# Fitting an antibody to a Serratia RNase A-like protein

A tryptophan sat on a helix of the target, an RNase A-like domain-containing protein from Serratia, where both chains of an antibody Fv met it. The structures and outcomes described here are all model predictions, and none was measured.

Target: MHGAKAKEELAARLKSTEHLVRKPNAVSSFSNINLAEASISNALKVNKEWIKLWAAGQPRHNLVIAYDTGKVIGYTLFRGSDKLVNATKVKVVLKYETYNGKSYYILTAFPEV

Starting Fv: VH: QVQLVQSGGGVVQPGRSLKLSCLASGYTFTKHKMNWVKQRPGRGLEWIGRIDPKDGETHYNQDFKDRFTISRDKSKNTLYLQMNSLRPEDTAVYYCARLRGAALSDWGQGTLVTVSS VL: DIQMTQSPSTLSASVGDRVTITCKASENIYDYLSWYQQKPGKAPKLLIYGVYYLYTGVPSRFSGSGSGTDFTLTISSLQPDDFATYYCGQGKSTPYTFGQGTKVEVK

Co-folded model of the target and the binder:
């Protein structure tokens, strides 16, 4: 599922935010759940030392990490554009707090150009 | 108590070569990527490149790739910078530094290289 | 390559002053931003990693803020030990790059 249908869904998401004071300039979606899971897992692996250093300080801010997979994992639609832009990067936001014996968890993740 | 102890600097003529050393201690040498950084007198910091001590894989700043080579000896916990075809603009202090995630967490004391006719 | 631009280049301050140094990246570097302190004749030393986090042994008067492309180092009450040159550096992608530096000197 991609192309015209994905563009319509992303355009609807952009339109739904049109009246917000701090409206987003872009929206994005992973191509499928397997690519989302694989890209997020790889982002965690390559940033393992960074995450360890961050978590050791009991941080009061989220950690934003990224990984360029080198392949298309999703699509971005920019406000004012009618073309999907291929996304090869995954952005992952980690939140620090104790949760079922863990010191952090994934707050959100999405593809980026 | 991570320590990076540098050696191998000096005064050389243009066109000559020089090999710098950085002896690491206080951590497992093969678990952290290592970097070289250049600082010209009174100037800022310029990254030269890094090496993964485990397998020897390197990445370079394009400005240095053709003349500078980073290597290591795992049995000696030592990082090297081979500098060839030296020019007057290579006159600088050279630092080795340990990478932790995305930060250069530990630095050697620096080695002065002077390239002068 | 990601350019890192600091301002100001030089800053005169007195003990007790609040000091603010800014750093701008030419593209989004997420949280891969660190701050370094360097005194004359010495190696740089890591102050702050991940935009916000004090490295071991760094006094709490140092703090970092920002996101994406715009970052700030703040010294809440300048001490004699804080007269030095400060650099921001990005570790998002190679080549790793640094700001030009900000020299904090006695007023």
């Amino acid at each position: 599922m991609h192309g015209a249908k994905a563009k319509e869904e992303l355009a609807a998401r952009l339109k739904s935010t049109e009246h917000l004071v701090r409206k987003p300039n872009a929206v994005s979606s992973f191509s499928n759940i397997n690519l989302a899971e694989a890209s997020i897992s790889n982002a965690l692996k390559v940033n393992k030392e960074w995450i360890k250093l961050w978590a050791a300080g009991q941080p009061r801010h989220n950690l934003v990490i990224a990984y360029d997979t080198g392949k298309v994992i999703g699509y971005t639609l920019f406000r004012g554009s009618d073309k999907l832009v291929n996304a090869t990067k995954v952005k992952v936001v980690l939140k620090y707090e104790t949760y079922n014996g863990k010191s952090y968890y994934i707050l959100t993740a999405f593809p980026e150009v | 108590q991570v320590q990076l102890v540098q050696s191998g600097g000096g005064v050389v003529q243009p066109g000559r070569s020089l090999k710098l050393s950085c002896l690491a201690s206080g951590y497992t040498f093969t678990k952290h990527k290592m970097n070289w950084v250049k600082q010209r007198p009174g100037r800022g910091l310029e990254w030269i490149g890094r090496i993964d001590p485990k397998d020897g894989e390197t990445h370079y700043n394009q400005d240095f790739k053709d003349r500078f080579t980073i290597s290591r000896d795992k049995s000696k916990n030592t990082l090297y910078l081979q500098m060839n075809s030296l020019r007057p603009e290579d006159t600088a202090v050279y630092y080795c530094a340990r990478l932790r995630g995305a930060a250069l967490s530990d630095w050697g004391q620096g080695t002065l290289v002077t390239v002068s006719s | 390559d990601i350019q890192m631009t600091q301002s100001p280049s030089t800053l005169s301050a007195s003990v007790g002053d609040r000091v603010t140094i800014t750093c701008k990246a030419s593209e989004n570097i997420y949280d891969y931003l660190s701050w370094y302190q360097q005194k004359p004749g010495k190696a740089p030393k890591l102050l702050i990693y991940g935009v916000y986090y004090l490295y071991t042994g760094v006094p709490s008067r140092f703090s970092g803020s920002g996101s994406g492309t715009d970052f700030t180092l703040t010294i809440s009450s300048l001490q004699p030990d804080d007269f030095a040159t400060y650099y921001c550096g990005q570790g998002k992608s190679t080549p790793y790059t640094f700001g030009q530096g900000t020299k904090v000197e006695v007023k």

That tryptophan was W50. The site also took in nearby L53 and W54, a loop carrying H61, and the strand from L63 to A66.

Antibody residues carry a VH or VL label and are numbered sequentially along each chain; unlabelled residues belong to the target. Each candidate was compared with the baseline, the best design so far.

## VL D31→Y/Y49→R/Y52→D/Y53→N

VL D31 hydrogen-bonded to the V64 backbone, while framework residue VL Y49 lay against W50 and L53. In CDR-L2, VL Y52 touched H61, and VL Y53 reached W54, P59 and H61. The candidate was far inferior by the score. The model could not place it reliably, perhaps because so much aromatic surface vanished at once.

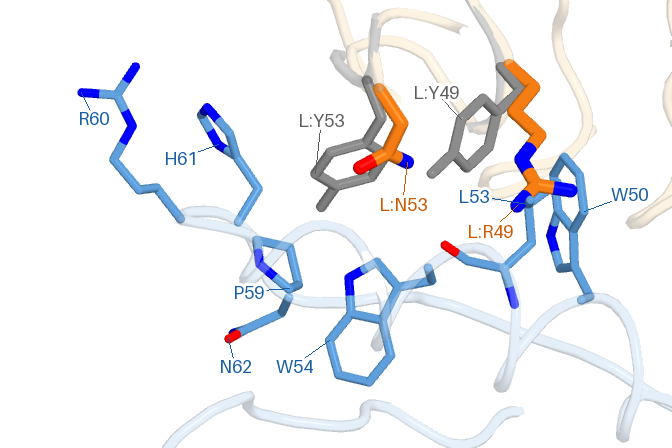
VL Y53→N/Y49→R near W50, L53, W54 and H61, with old side chains gray, new ones orange and target residues blue. These views use one predicted model apiece and draw its polar contacts as dashes; the text goes by what most predictions agree on, which may be fewer bonds.

## VH R100→G, VL Y30→R/Y32→F/Y49→F

VH R100 rested on L53. VL Y30 hydrogen-bonded to E112, VL Y32 to N47 and the A66 backbone, and VL Y49 to the L53 backbone. The predicted effect was strongly negative, with no dependable pose. Phenylalanine keeps tyrosine's ring without its hydroxyl, so lost hydrogen bonds may have contributed.

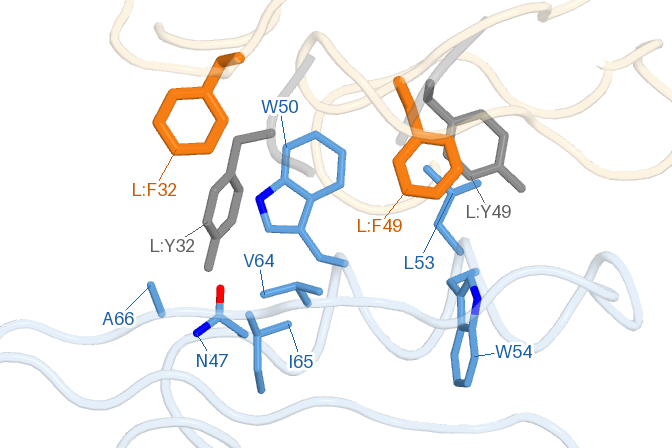
VL Y49→F/Y32→F beside N47, W50, L53 and A66.

## VL Y30→S/Y32→W/Y52→L/Y53→L

VL Y30 covered V64, A66 and K91, VL Y32 nestled against W50 and I65, and the CDR-L2 pair flanked H61. By the model, this candidate was much less likely to bind. Its position was uncertain; serine may have covered too little, or tryptophan needed too much room.

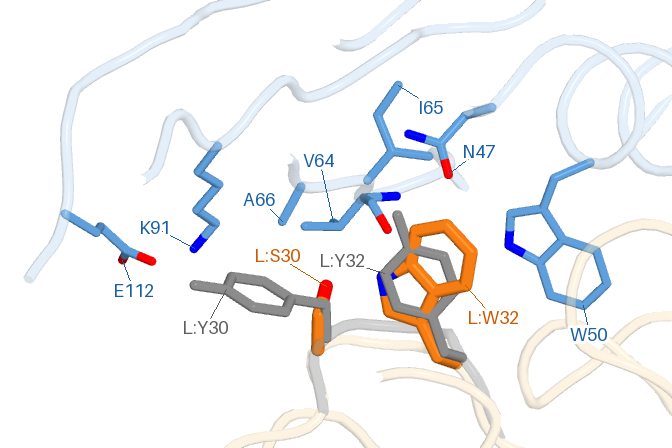
VL Y32→W/Y30→S near W50, V64, A66 and E112.

## VH H32→Y/R100→H

VH H32 grazed E49, and VH R100 leaned on L53. The calculation favored the pair, which became the baseline. Both new residues kept essentially the old contacts, leaving the gain unexplained.

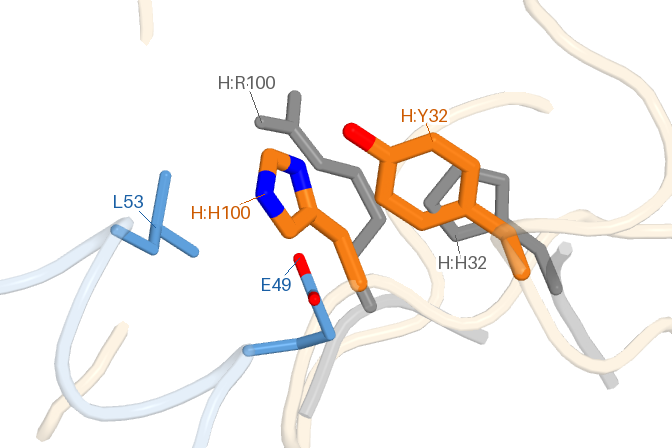
VH R100→H/H32→Y beside L53 and E49.

## VH G101→P, VL Y49→R

VH G101 skimmed E49 and W50, while VL Y49 covered W50 and L53. The modelled interaction became much weaker and lacked a clear pose. Proline may have constrained CDR-H3, and arginine's charge seemed a poor match for this hydrophobic patch.

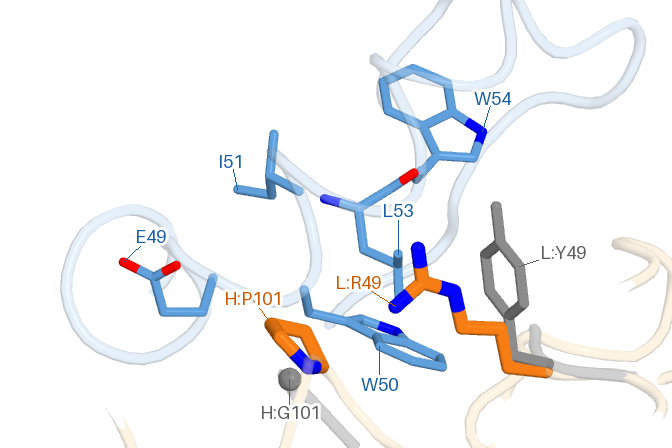
VL Y49→R and VH G101→P near E49, W50 and L53.

## VL Y49→F/Y52→T

VL Y49 hydrogen-bonded to the L53 backbone, and VL Y52 lay against H61. The result was inferior by the score. VL F49 contacted W50, L53 and W54 without that bond, and VL T52 only brushed H61. Either loss could have outweighed a new hydrogen bond from VL Y53 to the N62 backbone.

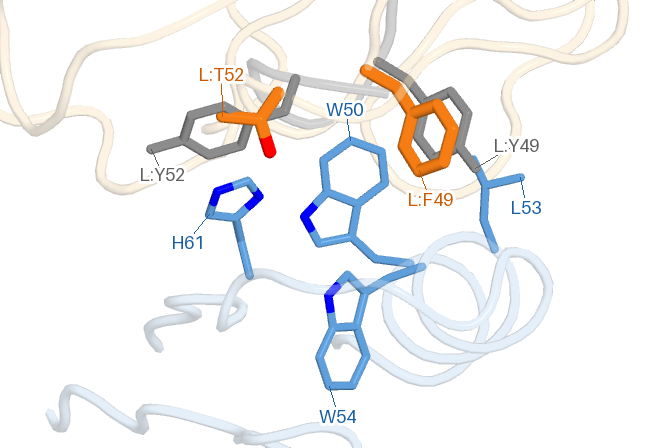
VL Y49→F/Y52→T beside W50, L53, W54 and H61.

## VH H100→Y/A102→G, VL Y49→F/Y52→R

VH H100 touched L53, VH A102 touched W50, VL Y49 met both, and VL Y52 met H61. The calculation heavily disfavored this set and settled on no pose. Removing alanine's methyl and tyrosine's hydroxyl plausibly loosened the hold on the helix.

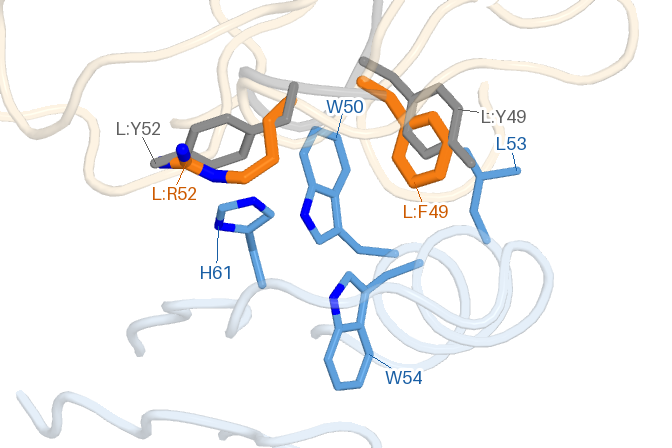
VL Y49→F/Y52→R near W50, L53 and H61.

## VH G101→R, VL D31→E/Y52→L/Y53→I

VH G101 bordered W50, VL D31 sat on V64, and both CDR-L2 tyrosines contacted H61. Predicted binding weakened sharply. Without a trustworthy pose, crowding by the longer arginine and glutamate was only one possible explanation.

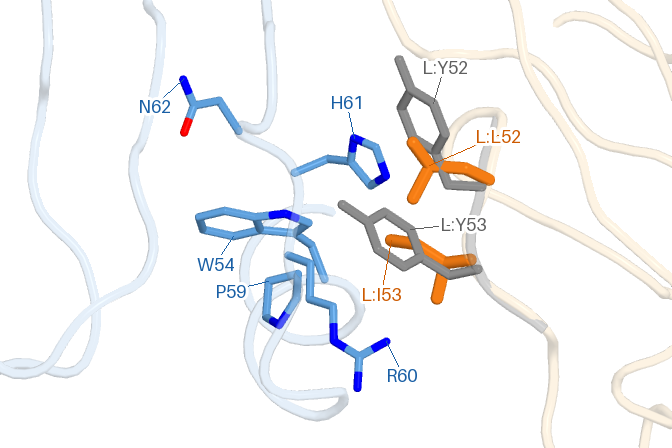
VL Y53→I/Y52→L near W54, P59 and H61.

## VL Y32→G/Y49→K

Both tyrosines pressed on W50 and hydrogen-bonded to the target's backbone. This candidate was far less likely to bind, by the model, which could not position it with confidence. Glycine probably left a gap, and flexible, charged lysine made a poor substitute for a ring.

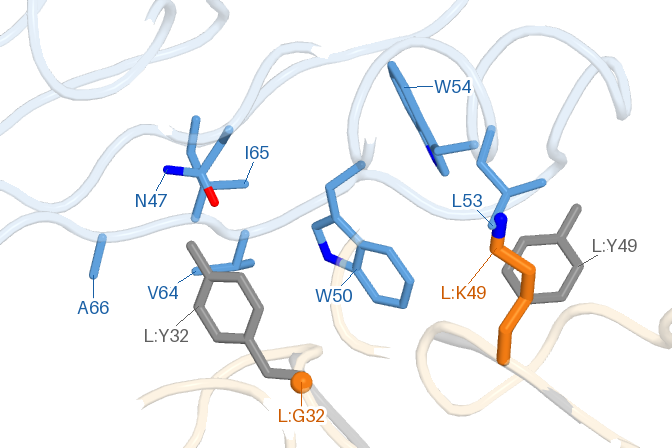
VL Y32→G/Y49→K around W50, L53 and I65.

## VH G101→A, VL D31→L/G50→D/Y53→N

Both glycines lay at the edge of W50; VL D31 bonded to V64 and VL Y53 to W54 and H61. The predicted effect was severely negative, and the pose was unresolved. Glycine can fit where a side chain cannot, so these positions may have had little spare room.

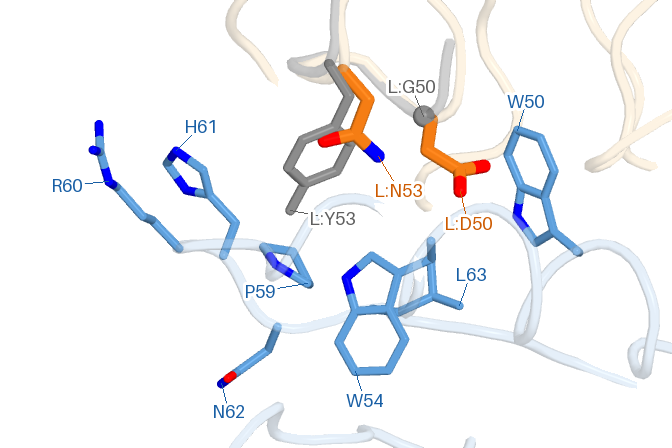
VL Y53→N/G50→D near W50, W54 and H61.

## VL Y32→F/Y49→I

These tyrosines anchored N47 and the backbones of A66 and L53 through hydrogen bonds. By the score, the candidate was far inferior, and no convincing complex emerged. Both replacements were hydrophobic but lacked a hydroxyl, suggesting that nonpolar contact alone was insufficient.

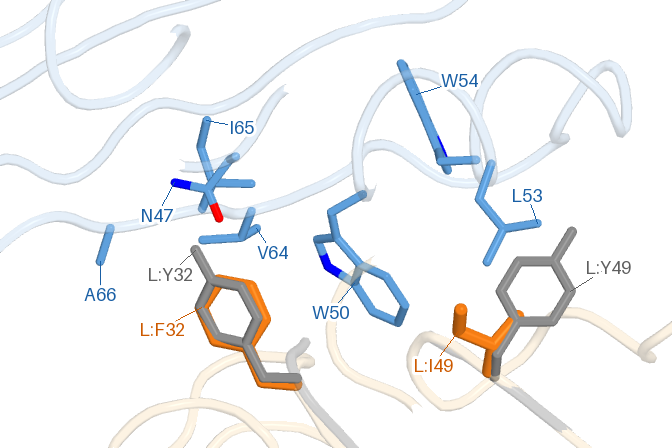
VL Y32→F/Y49→I beside N47, W50, L53 and A66.

## VL N28→R/D31→L

VL N28 lightly touched E112, and VL D31 hydrogen-bonded to the V64 backbone. The modelled interaction got much weaker, with no reliable placement. Leucine's bulky, nonpolar side chain may have sat badly against the strand's polar edge, though the arginine could also have been responsible.

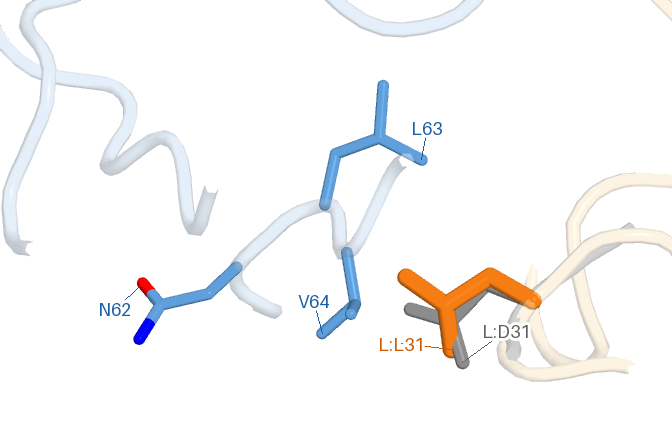
VL D31→L near N62, L63 and V64.

## VH D55→N/H100→R, VL D31→S/K92→Y

VH D55 had no lasting target contact, and VH H100 touched L53. VL D31 met V64, while VL K92 sat near the similarly positive K89. The predicted effect was positive, making this the baseline.

VL S31 kept a hydrogen bond to the V64 backbone and added one between the two backbones. VL Y92 rested on A66, removing the charge conflict. Both plausibly helped, though neither was tested alone. The restored VH R100 still touched L53, and VH N55 stayed clear. Elsewhere, VH Y32 settled against E49, VH K31 approached the like-charged K52, and VL Y53 stopped packing against H61.

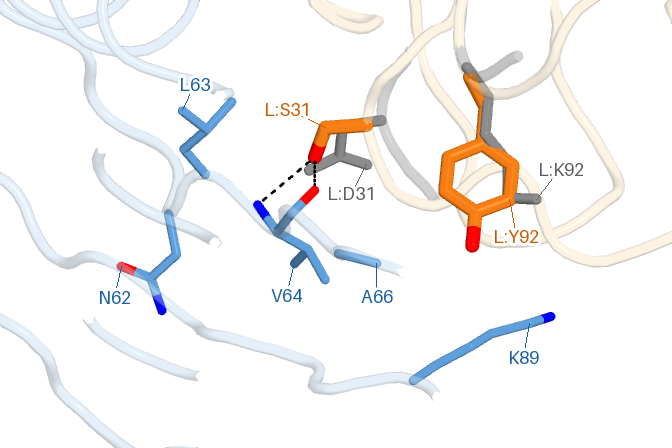
VL D31→S/K92→Y beside V64, A66 and K89.

## VH Y32→I/G101→F, VL G50→T/Y92→E

VH Y32 contacted E49, the glycines fringed W50, and VL Y92 covered A66. The calculation strongly disfavored the candidate and left its pose uncertain. Glutamate might have attracted K89, but any benefit was perhaps swamped by added bulk around W50.

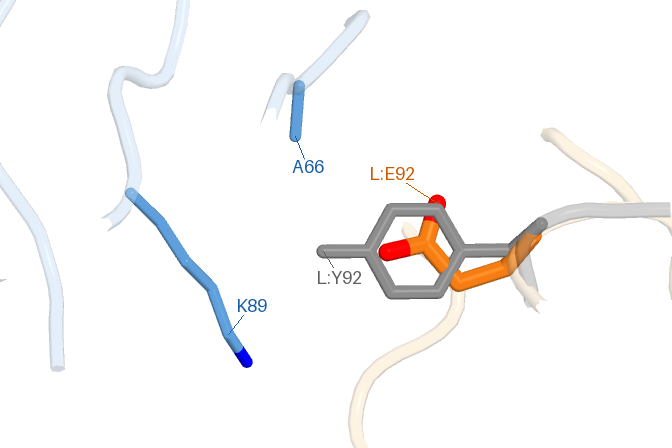
VL Y92→E near A66 and K89.

## VH G101→R, VL Y30→R/Y49→D/Y53→T

VH G101 and VL Y49 adjoined W50, VL Y30 spanned V64, A66, K91 and E112, and VL Y53 lay on W54 and P59. Binding became far less likely, by the model, with no firm pose. Charges beside W50, or arginine near K91, could have been costly.

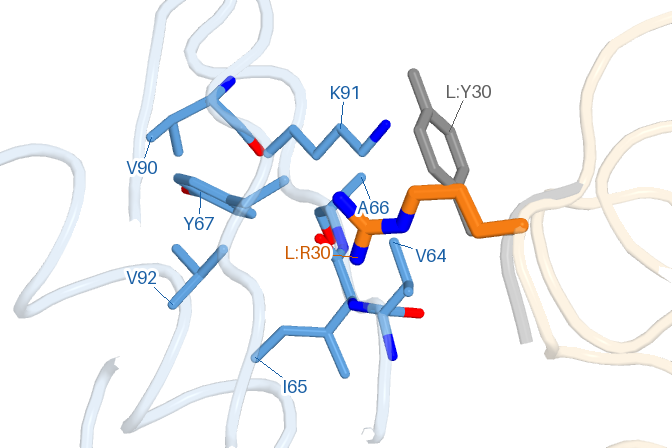
VL Y30→R near V64, A66 and K91.

## VL Y52→F/Y53→S

VL Y52 rested on H61, while VL Y53 covered W54 and P59 and bonded to the H61 backbone. The pair was far superior by the score and became the baseline.

VL F52 retained H61, whereas VL S53 only skimmed W54 and P59. VL S31 gained contact with L63, and VH Y32 eased off E49. A smaller residue perhaps let CDR-L1 settle against the strand, but the contacts did not fully explain so large a gain. Earlier replacements of VL Y53 had all accompanied swaps outside this pair.

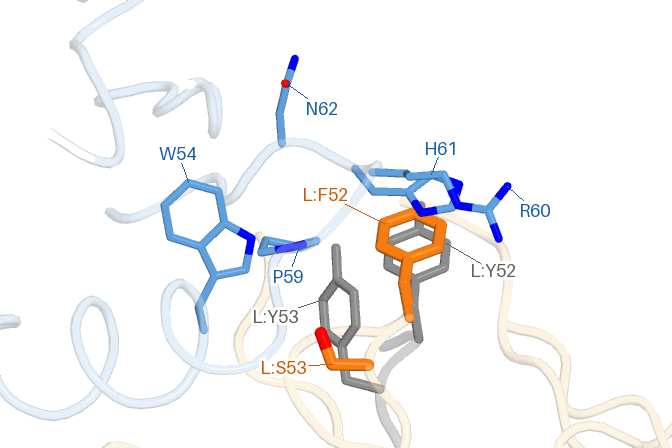
VL Y53→S/Y52→F beside W54, P59 and H61.

## VH A103→V, VL F52→Y/Y92→S/Y96→A

VH A103 touched W50, VL F52 touched H61, and VL Y92 touched A66; VL Y96 made no persistent contact. The modelled interaction got weaker. VH V103 and VL Y52 kept their partners, and VL A96 remained out of reach. VL S92 lost A66 and VL Y32 no longer packed against N47, which may account for the decline.

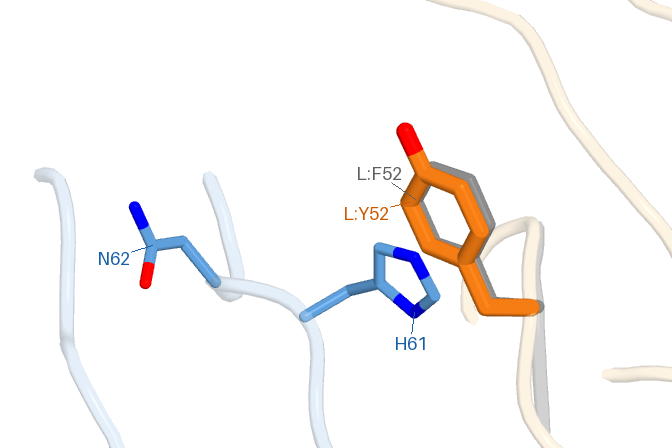
VL F52→Y beside H61 and N62.

## VH R100→K/G101→A, VL G50→S/Y92→F

VH R100 lay on L53, the glycines bordered W50, and VL Y92 met A66. Conservative as these swaps looked, the predicted effect was strongly negative, and no credible pose remained. Even small side chains may have been too much at the glycine positions.

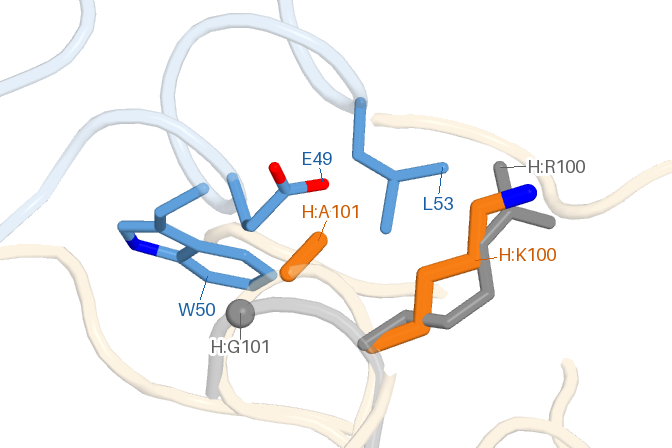
VH G101→A/R100→K near E49, W50 and L53.

## What the predictions favor

The best design carried VH H32→Y/D55→N and VL D31→S/Y52→F/Y53→S/K92→Y. It was far superior to the start by the score, with a confidently modelled interface.

Final Fv: VH: QVQLVQSGGGVVQPGRSLKLSCLASGYTFTKYKMNWVKQRPGRGLEWIGRIDPKNGETHYNQDFKDRFTISRDKSKNTLYLQMNSLRPEDTAVYYCARLRGAALSDWGQGTLVTVSS VL: DIQMTQSPSTLSASVGDRVTITCKASENIYSYLSWYQQKPGKAPKLLIYGVFSLYTGVPSRFSGSGSGTDFTLTISSLQPDDFATYYCGQGYSTPYTFGQGTKVEVK

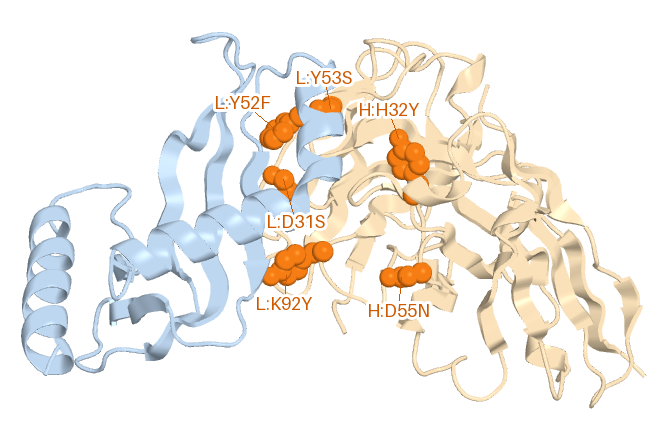
The final complex, with the target pale blue, the antibody pale orange and side chains that differ from the start as orange spheres.

The predictions favored enclosing W50 with small alanines at VH 102 and 103 and tyrosines at VL 32 and 49, whose hydroxyls could hydrogen-bond to the target. Arginine or histidine at VH 100 served against L53. Along the strands, they favored VL Y30 reaching E112, a small polar residue at VL 31 beside V64, and tyrosine at VL 92 on A66. At the H61 loop, the preferred pairing was phenylalanine at VL 52 with serine at VL 53.

Swaps came in groups, so individual preferences remain inferences. The patterns to avoid were replacing VL Y30, VL Y32 or VL Y49, putting a larger residue at VL 31, and adding side chains at VH G101 or VL G50. Every candidate that did so was disfavored by the calculation.